# Tuning a minibinder against a PadR-family regulator

The target is a transcription regulator PadR N-terminal domain-containing protein from Actinomycetes.

Target sequence: MDVKTQQWLHGFLDFCLLGLIDAQRDYGRGLAERLARSGFGEIPGGTLYPALVRMERQGLIAASKEPSAAGPPRKYYETTAKGREAFHELVETWEQFKAAVEATVDGKAIPREAIARQATIRGGEATGREEAIRQDEPIGREGDWR

Starting minibinder, 89 residues: SDVLESMKRILNFFEKHPEDLAKIEKYAEKVIRAIKNGESPEKIAKYYRKLFAYIKKVAKKHGLGDKDAKLFKQFFKFYIFLHVLLDSH

Computed backbone of the complex, before any changes:
Amino acid sequence: MDVKTQQWLHGFLDFCLLGLIDAQRDYGRGLAERLARSGFGEIPGGTLYPALVRMERQGLIAASKEPSAAGPPRKYYETTAKGREAFHELVETWEQFKAAVEATVDGKAIPREAIARQATIRGGEATGREEAIRQDEPIGREGDWR
Amino acid sequence: SDVLESMKRILNFFEKHPEDLAKIEKYAEKVIRAIKNGESPEKIAKYYRKLFAYIKKVAKKHGLGDKDAKLFKQFFKFYIFLHVLLDSH
Repeated sequence: MDVKTQQWLHGFLDFCLLGLIDAQRDYGRGLAERLARSGFGEIPGGTLYPALVRMERQGLIAASKEPSAAGPPRKYYETTAKGREAFHELVETWEQFKAAVEATVDGKAIPREAIARQATIRGGEATGREEAIRQDEPIGREGDWR
Repeated sequence: SDVLESMKRILNFFEKHPEDLAKIEKYAEKVIRAIKNGESPEKIAKYYRKLFAYIKKVAKKHGLGDKDAKLFKQFFKFYIFLHVLLDSH
């Protein structure tokens, strides 16, 4: 798998993590378990935690430590307003891609050789209804984004 | 599963056509930068039009139809949004 494909898959992972956190605040190990149940398999800490750090630095999620009488504090993550808005915009664009896939998948267009099958990632998707504005295509496509 | 498989199929297709991908990414980077810099909607639309025109040319070059061009356009639109919203540029 080349570097560009790997970078793309990590971006998709970040999108799914943002969605899981938006649905329910959680800590790192909890998020890893939810990703595994969603079909990602076991995600190494060396992949998961840098993604959380990156999103926190961008202001998409906020962390808090919750004290525990029985053990070390846990670092919980929750979405910020900025993170929720970003996730909603991504869901709109994702839904447009899914619709395009459904329109073309049955035997058309892209060569099917060497297709690796992987579990569908369902966690973290939300049904946002915010419009995406498209301001760039003369073909009359409806959309609002920003 | 179908959507994830389609994503991987598109990535595999462009792995086999690296010159096409490189030019698409160059157009996409202009859109990404224009959005991040807060450029006018008209300028962002112009950059999208150039990107989508090139994607349509690539689809035609490989004997692909309008539905495939739309699939590529939506894929790279999602790619742009990922980079604008989740990247540190």

The site is mostly helical, with a hydrophobic stretch formed by target W8, F12, F15, L90, W94, F97 and V101. The binder covers it with helices 1 and 4, while its C-terminal loop reaches target Q58. All structures and binding effects here are computed from a model's assessment of the interface, not measured.

Each candidate adds mutations to the running best, initially the starting design.

## S1N+L4F+A45V+K73E

Q: Does S1N+L4F+A45V+K73E leave predicted affinity intact?

A: Yes, predicted affinity is intact. Binder F4 gains a contact with target F12 that leucine lacks, while the other mutated positions stay off the interface. The set brings no clear benefit and is dropped.

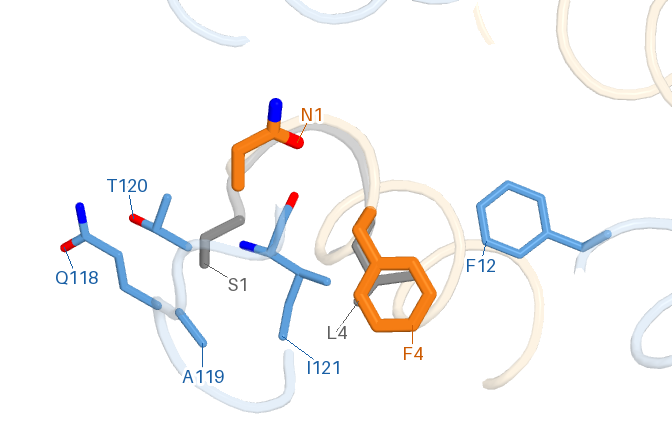
L4F and S1N with target F12 and Q118 to I121, showing old side chains in gray, new ones in orange and target residues in blue. Only one of the repeated predictions is pictured each time, with dashes for its possible hydrogen bonds; the discussion ignores those that don't recur across predictions.

## S88A

Q: What is the net effect of S88A on binding?

A: No net effect is predicted. Neither serine nor alanine holds a target contact here. The pose shifts and binder D87 loses its backbone hydrogen bond to target Q58, at no evident cost. The starting design stays.

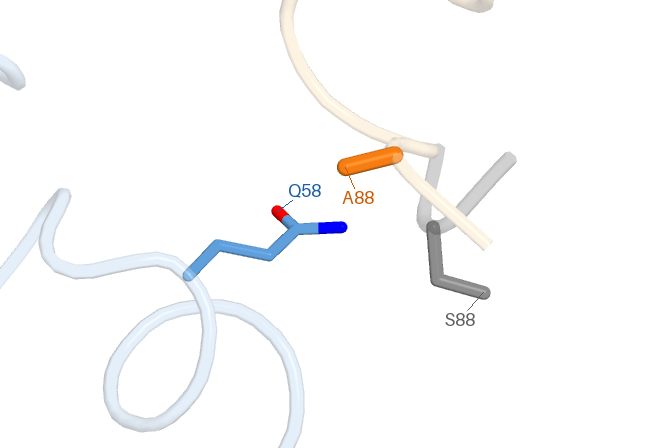
S88A with target Q58.

## N12H+R49S

Q: Would N12H+R49S count as affinity-maturing?

A: No, computed affinity stays flat. Neither position engages the target before or after, which probably explains the indifference. The pair is left behind.

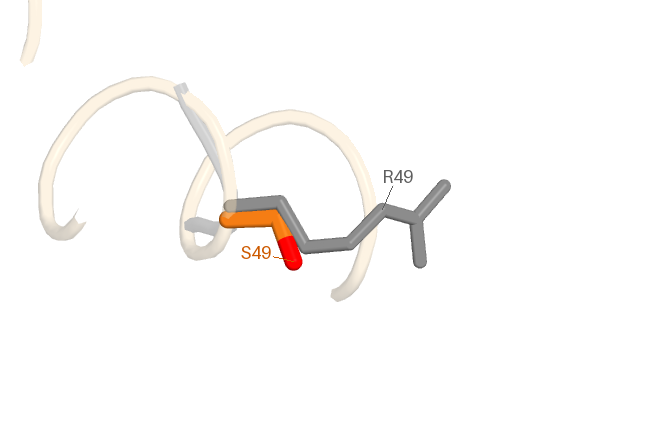
R49S, with the old binder laid onto the new pose and no target residue near enough to draw.

## R9F+K77S

Q: Does R9F+K77S give the target a stronger partner than the running best?

A: No, a weaker one is predicted, with no reliable pose. In the running best, binder K77 rests on target T93 and hydrogen-bonds to Q96, whereas binder R9 has no lasting contact. Serine may be too short to replace lysine, though either mutation could be responsible.

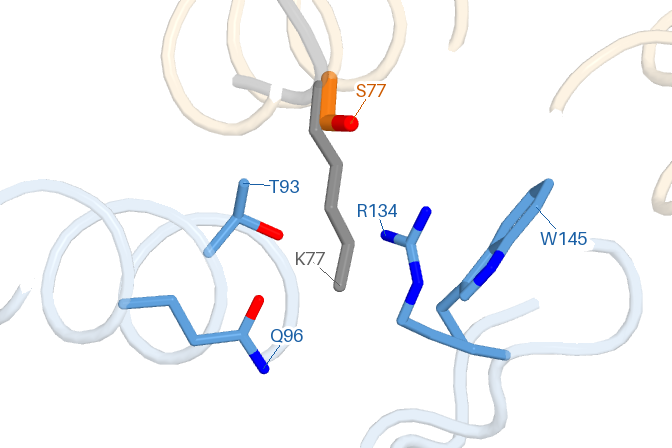
K77S laid onto the earlier pose, with target T93 and Q96.

## F75I

Q: Does F75I preserve the binder's affinity?

A: No, predicted affinity drops. Binder F75 lies against target W8 and F97, and the isoleucine variant cannot be placed with confidence. A smaller, branched side chain probably fits these aromatic neighbors less well than a flat ring.

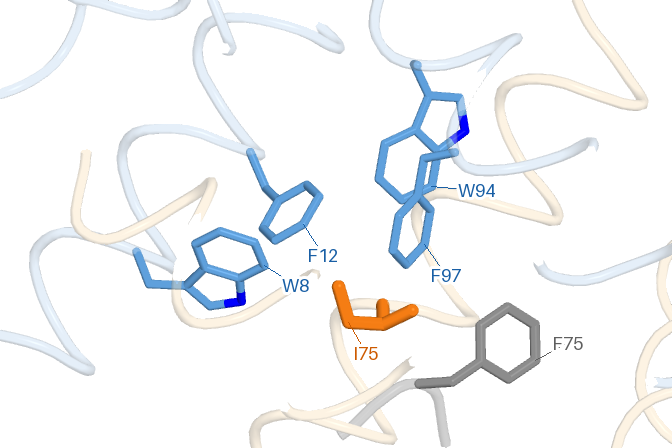
F75I with target W8, F12, W94 and F97.

## A45M+L86V

Q: What is the net effect of altering the running best with A45M+L86V?

A: There is no net effect on modelled binding. Binder L86 touches target D14, F15 and L90 and makes a backbone hydrogen bond to Q58. Valine keeps only D14 and adds target L60, while binder position 45 stays uninvolved. Neither mutation is kept.

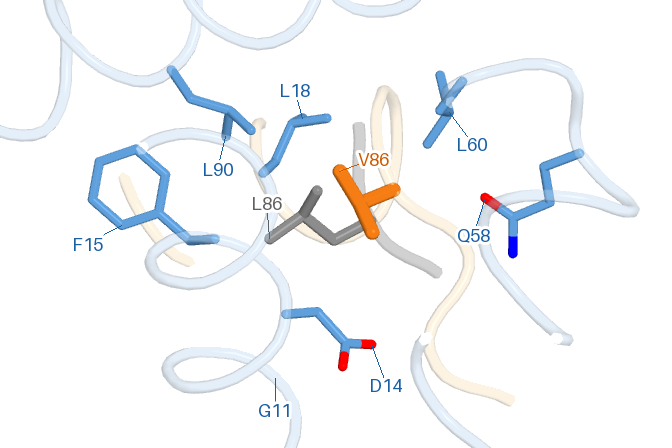
L86V with target D14, F15, Q58, L60 and L90.

## L11A

Q: Is L11A an affinity-maturing mutation?

A: No, predicted affinity stays level. Alanine still reaches target T5 and W8. As the pose shifts, binder L21 and F76 take over contact with W8 from binder M7, F78 and L82, suggesting that this patch accepts several packing arrangements. Leucine stays.

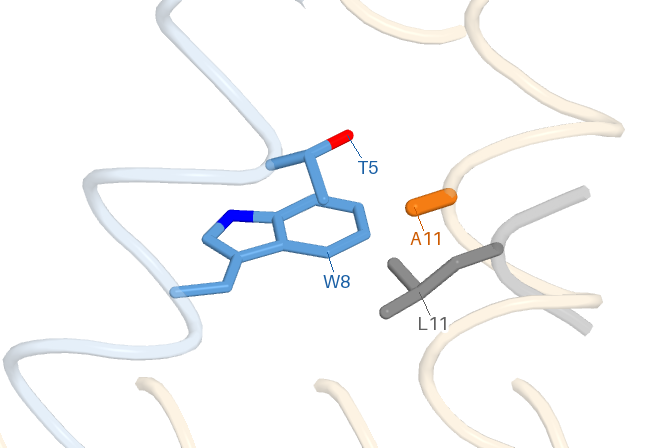
L11A with target T5 and W8.

## K8H+E15K

Q: Could K8H+E15K give the target a stronger partner?

A: No, the prediction is a weaker one, with an uncertain pose. Binder K8 only grazes target L9, and binder E15 sits near the like-charged target D2. Reversing that charge looks attractive on paper, so the old contacts do not explain the loss.

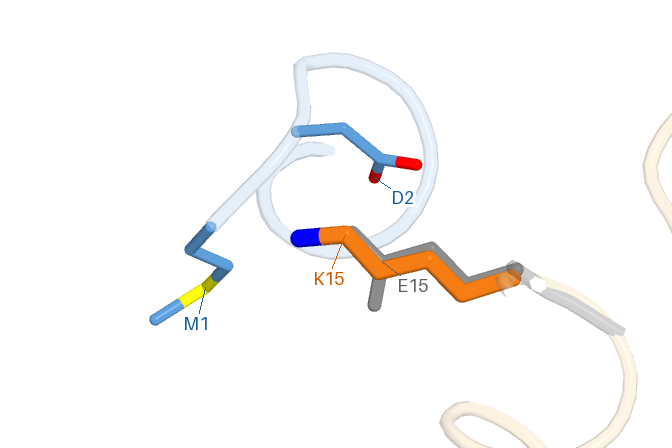
E15K laid onto the earlier pose, with target M1 and D2.

## L85Y+L86F

Q: Does L85Y+L86F leave affinity unchanged?

A: No, predicted affinity actually rises sharply, and this becomes the running best. Binder Y85 keeps leucine's packing against target A86, E89 and L90, adding a hydrogen bond to E89 and a backbone one to Q58. Binder F86 gives up its own bond to Q58, but retains target D14, F15 and L90 and extends to G11, L18, M55 and L60.

The larger ring plausibly fills a mostly hydrophobic pocket that leucine and valine underfill, although neither mutation is tested alone. Next door, binder D87 gains a backbone hydrogen bond to target R54.

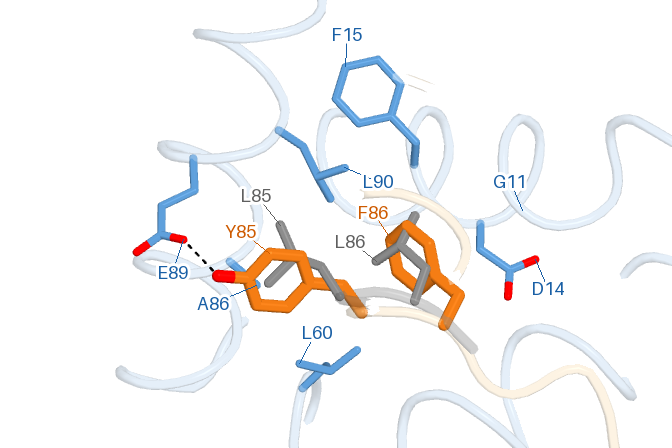
L85Y and L86F with target G11, D14, F15, L60, A86, E89 and L90, the old binder laid onto the new pose.

## D87T

Q: What is the net effect on binding of D87T?

A: A large net loss is predicted. Binder D87 nestles against target Q58 and makes backbone hydrogen bonds to R54 and Q58, while threonine only hydrogen-bonds to Q58. Aspartate may support the loop shape that those backbone bonds need, and its charge may suit the nearby arginine.

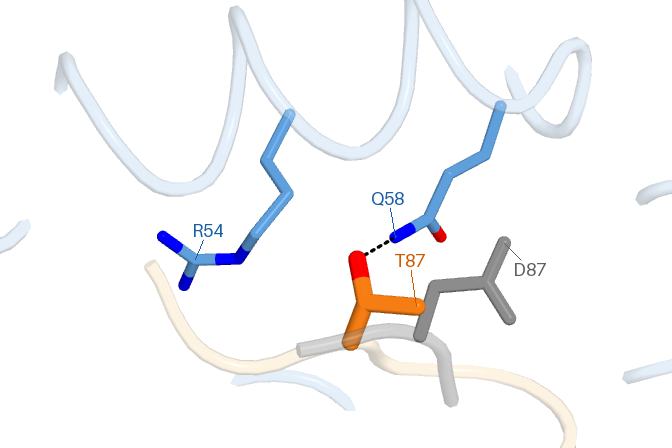
D87T with target R54 and Q58.

## R49G+F78M

Q: Would R49G+F78M be considered affinity-maturing?

A: No, it severely erodes computed affinity. Binder F78 sits among target F12, F15, T93 and W94. Methionine trades F12 for W8, and binder L82 loses target L90. Losing the rigid ring is a likely cause, but glycine at binder position 49, away from the target, could also destabilize helix 3.

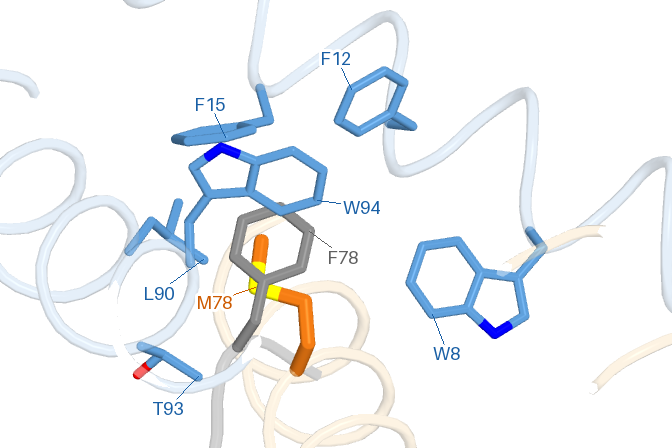
F78M with target W8, F12, F15, L90, T93 and W94.

## Y27K+R49A+Y54E+D87G

Q: Does Y27K+R49A+Y54E+D87G offer the target a stronger partner?

A: No, a much weaker one is expected. Binder G87 keeps the backbone bond to target Q58 but loses R54, and binder Y85 loses its own bond to Q58. This echoes D87T, though the other mutations, all off the interface, might disturb the binder's fold.

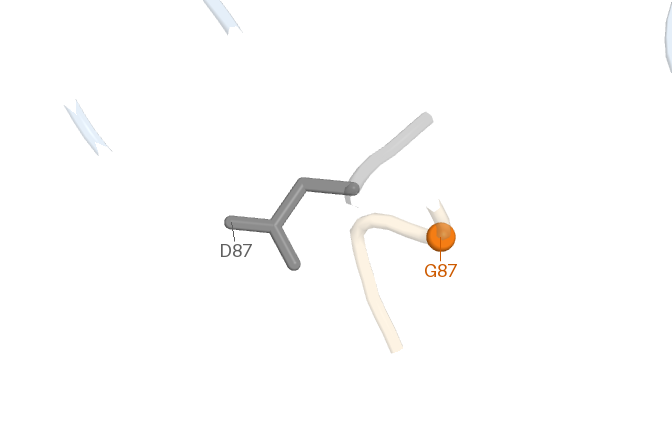
D87G, with the old binder laid onto the new pose and no target residue near enough to draw.

## K70N

Q: Does K70N leave affinity where it is?

A: No, modelled affinity increases, and K70N joins the running best. Lysine merely brushes target I110, whereas asparagine hydrogen-bonds to target Q135. The short amide may suit this spot, but Q135 lies outside the main site and the pose also shifts, so that explanation is tentative.

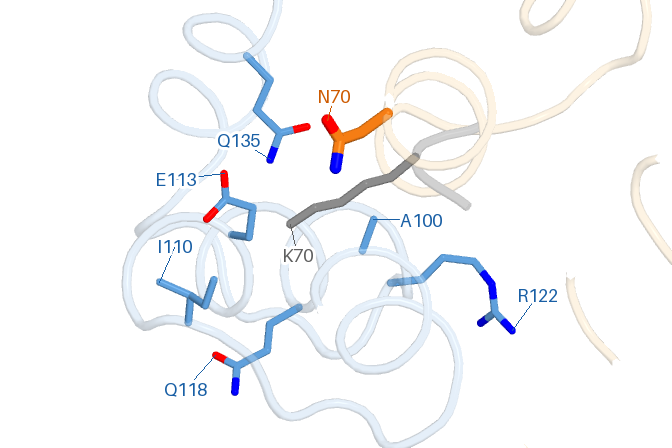
K70N with target A100, I110 and Q135.

## K67Y+D87H

Q: What is the net result for binding of K67Y+D87H?

A: A large predicted loss. Binder K67 leans on target T104, a contact tyrosine does not keep. Histidine loses aspartate's backbone bonds to target R54 and Q58, and binder Y85 also lets go of Q58. The loop again looks sensitive, though both mutations may contribute.

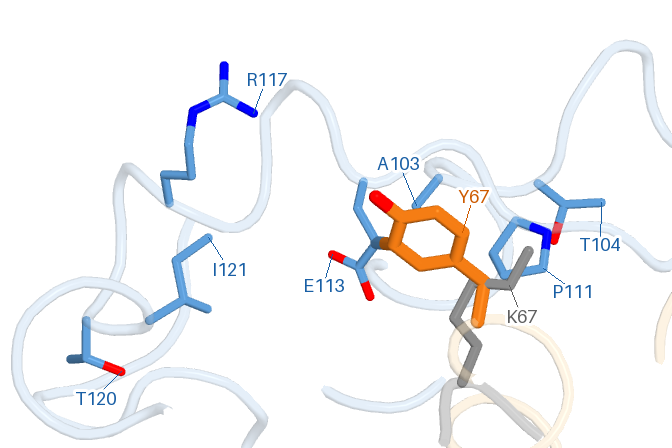
K67Y with target A103, T104, P111 and E113.

## Y48F+L71I

Q: Does Y48F+L71I mature affinity?

A: No, it greatly erodes predicted affinity. The binder adopts a different pose, in which its previously unengaged position 48 meets target V101 and V105. Binder L71 fits against target F97, A100 and V101, but isoleucine holds none of these. Side-chain branching may matter here, although Y48F could also drive the rearrangement.

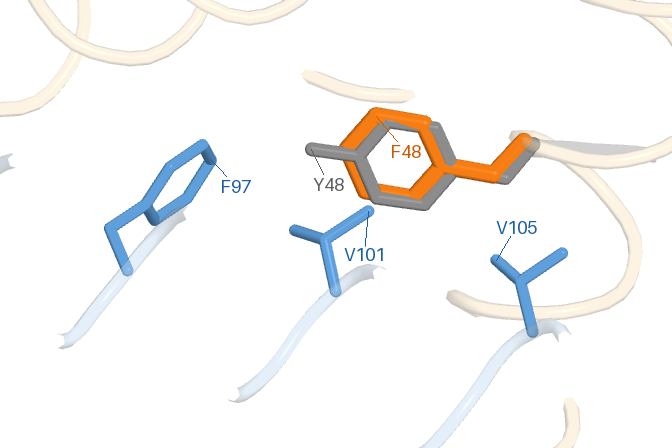
Y48F with target F97, V101 and V105, the old binder laid onto the new pose.

## K8A+D68A+L71A+F81N

Q: Does K8A+D68A+L71A+F81N make a stronger partner than the running best?

A: No, a far weaker one by prediction. Alanine at binder position 71 only skims target F97 and A100. Binder N81 replaces phenylalanine's packing against target E89 and T93 with a hydrogen bond to T93. New contacts from binder A8 and A68 to target Q118 and A109, respectively, apparently do not compensate.

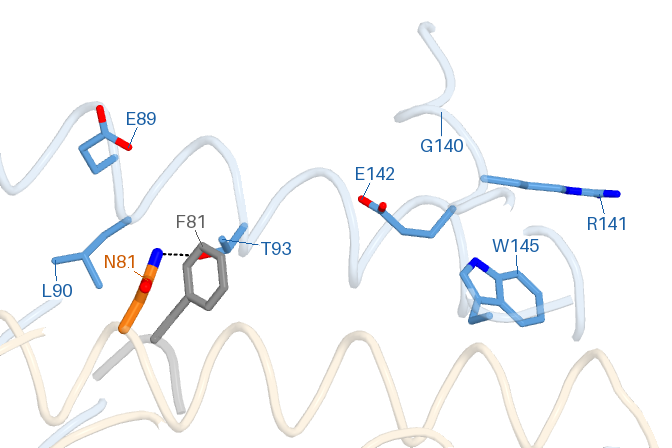
F81N with target E89, L90 and T93.

## K8A+F81N

Q: Does K8A+F81N leave affinity intact?

A: Yes, computed affinity is intact, and the running best stays. Binder A8 scarcely reaches target Q118, while binder N81 hydrogen-bonds to target T93 and the backbone of E89, perhaps offsetting the lost ring.

Since this pair is tolerated, the previous loss points to D68A, L71A or both. Binder L71 is the likelier source, since it is well packed while binder D68 hardly meets the target.

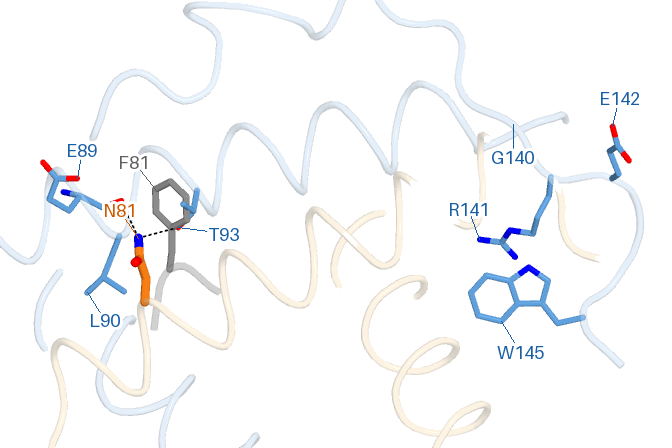
F81N with target E89, L90, T93 and W145.

## D2R+L4M+Q74A+Y79Q

Q: What is the net effect of D2R+L4M+Q74A+Y79Q?

A: A net gain in predicted binding, making this the running best. Binder D2 only grazes target V101, whereas arginine forms a salt bridge with target E102 and lies against V105. Binder M4 keeps leucine's contact with target F12. Binder A74 retains target F97 but releases Q96 and A100, and binder Q79 loosens tyrosine's contact with target L9. The new charge pair is an appealing explanation, but no candidate isolates it.

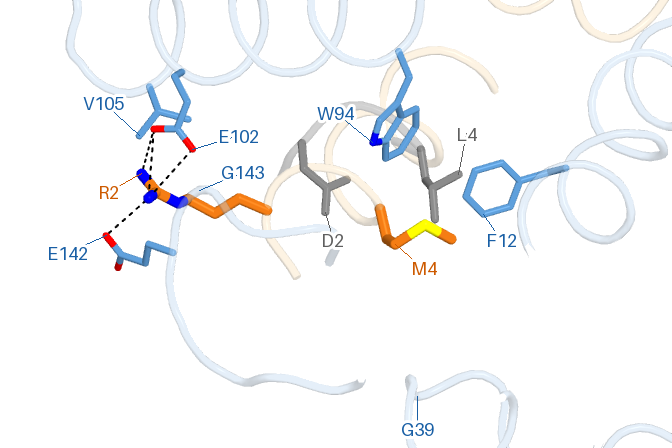
D2R and L4M with target F12, W94, E102 and V105.

## The overall best design

The best design carries D2R+L4M+K70N+Q74A+Y79Q+L85Y+L86F. It is predicted to bind far better than the start, with a confidently modelled interface.

Final sequence: SRVMESMKRILNFFEKHPEDLAKIEKYAEKVIRAIKNGESPEKIAKYYRKLFAYIKKVAKKHGLGDKDANLFKAFFKFQIFLHVYFDSH

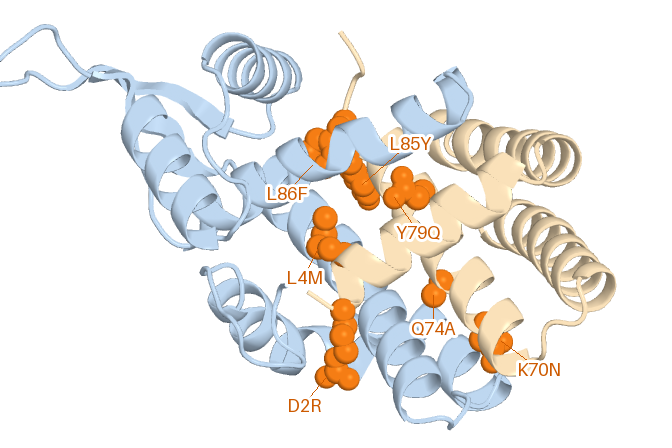
The final complex, with the target pale blue, the binder pale orange and side chains that differ from the start as orange spheres.

## What this target wants from a binder

The predictions favor a hydrophobic core with aromatic side chains on helix 4: binder F75 against target F97, and binder F78 among target F12, F15 and W94. Binder V3, M7, L71 and L82 extend that surface. The evidence for phenylalanine at 75 is direct, while that for F78 and L71 comes from combined mutations.

Near the binder's C-terminus, they favor Y85 and F86 together, with the phenylalanine reaching target L18, M55 and L60. Aspartate should follow at 87, where the backbone bonds to target R54 and Q58.

At the edges, polar groups look useful: asparagine at binder position 70 and, less certainly, arginine at 2 facing target E102. Binder position 81 appears to accept either a ring or a hydrogen-bonding amide.

The predictions argue against replacing binder D87, removing the rings at 75 or 78, and shrinking or reshaping L71. Mutating only positions that never touch the target brings no predicted gain.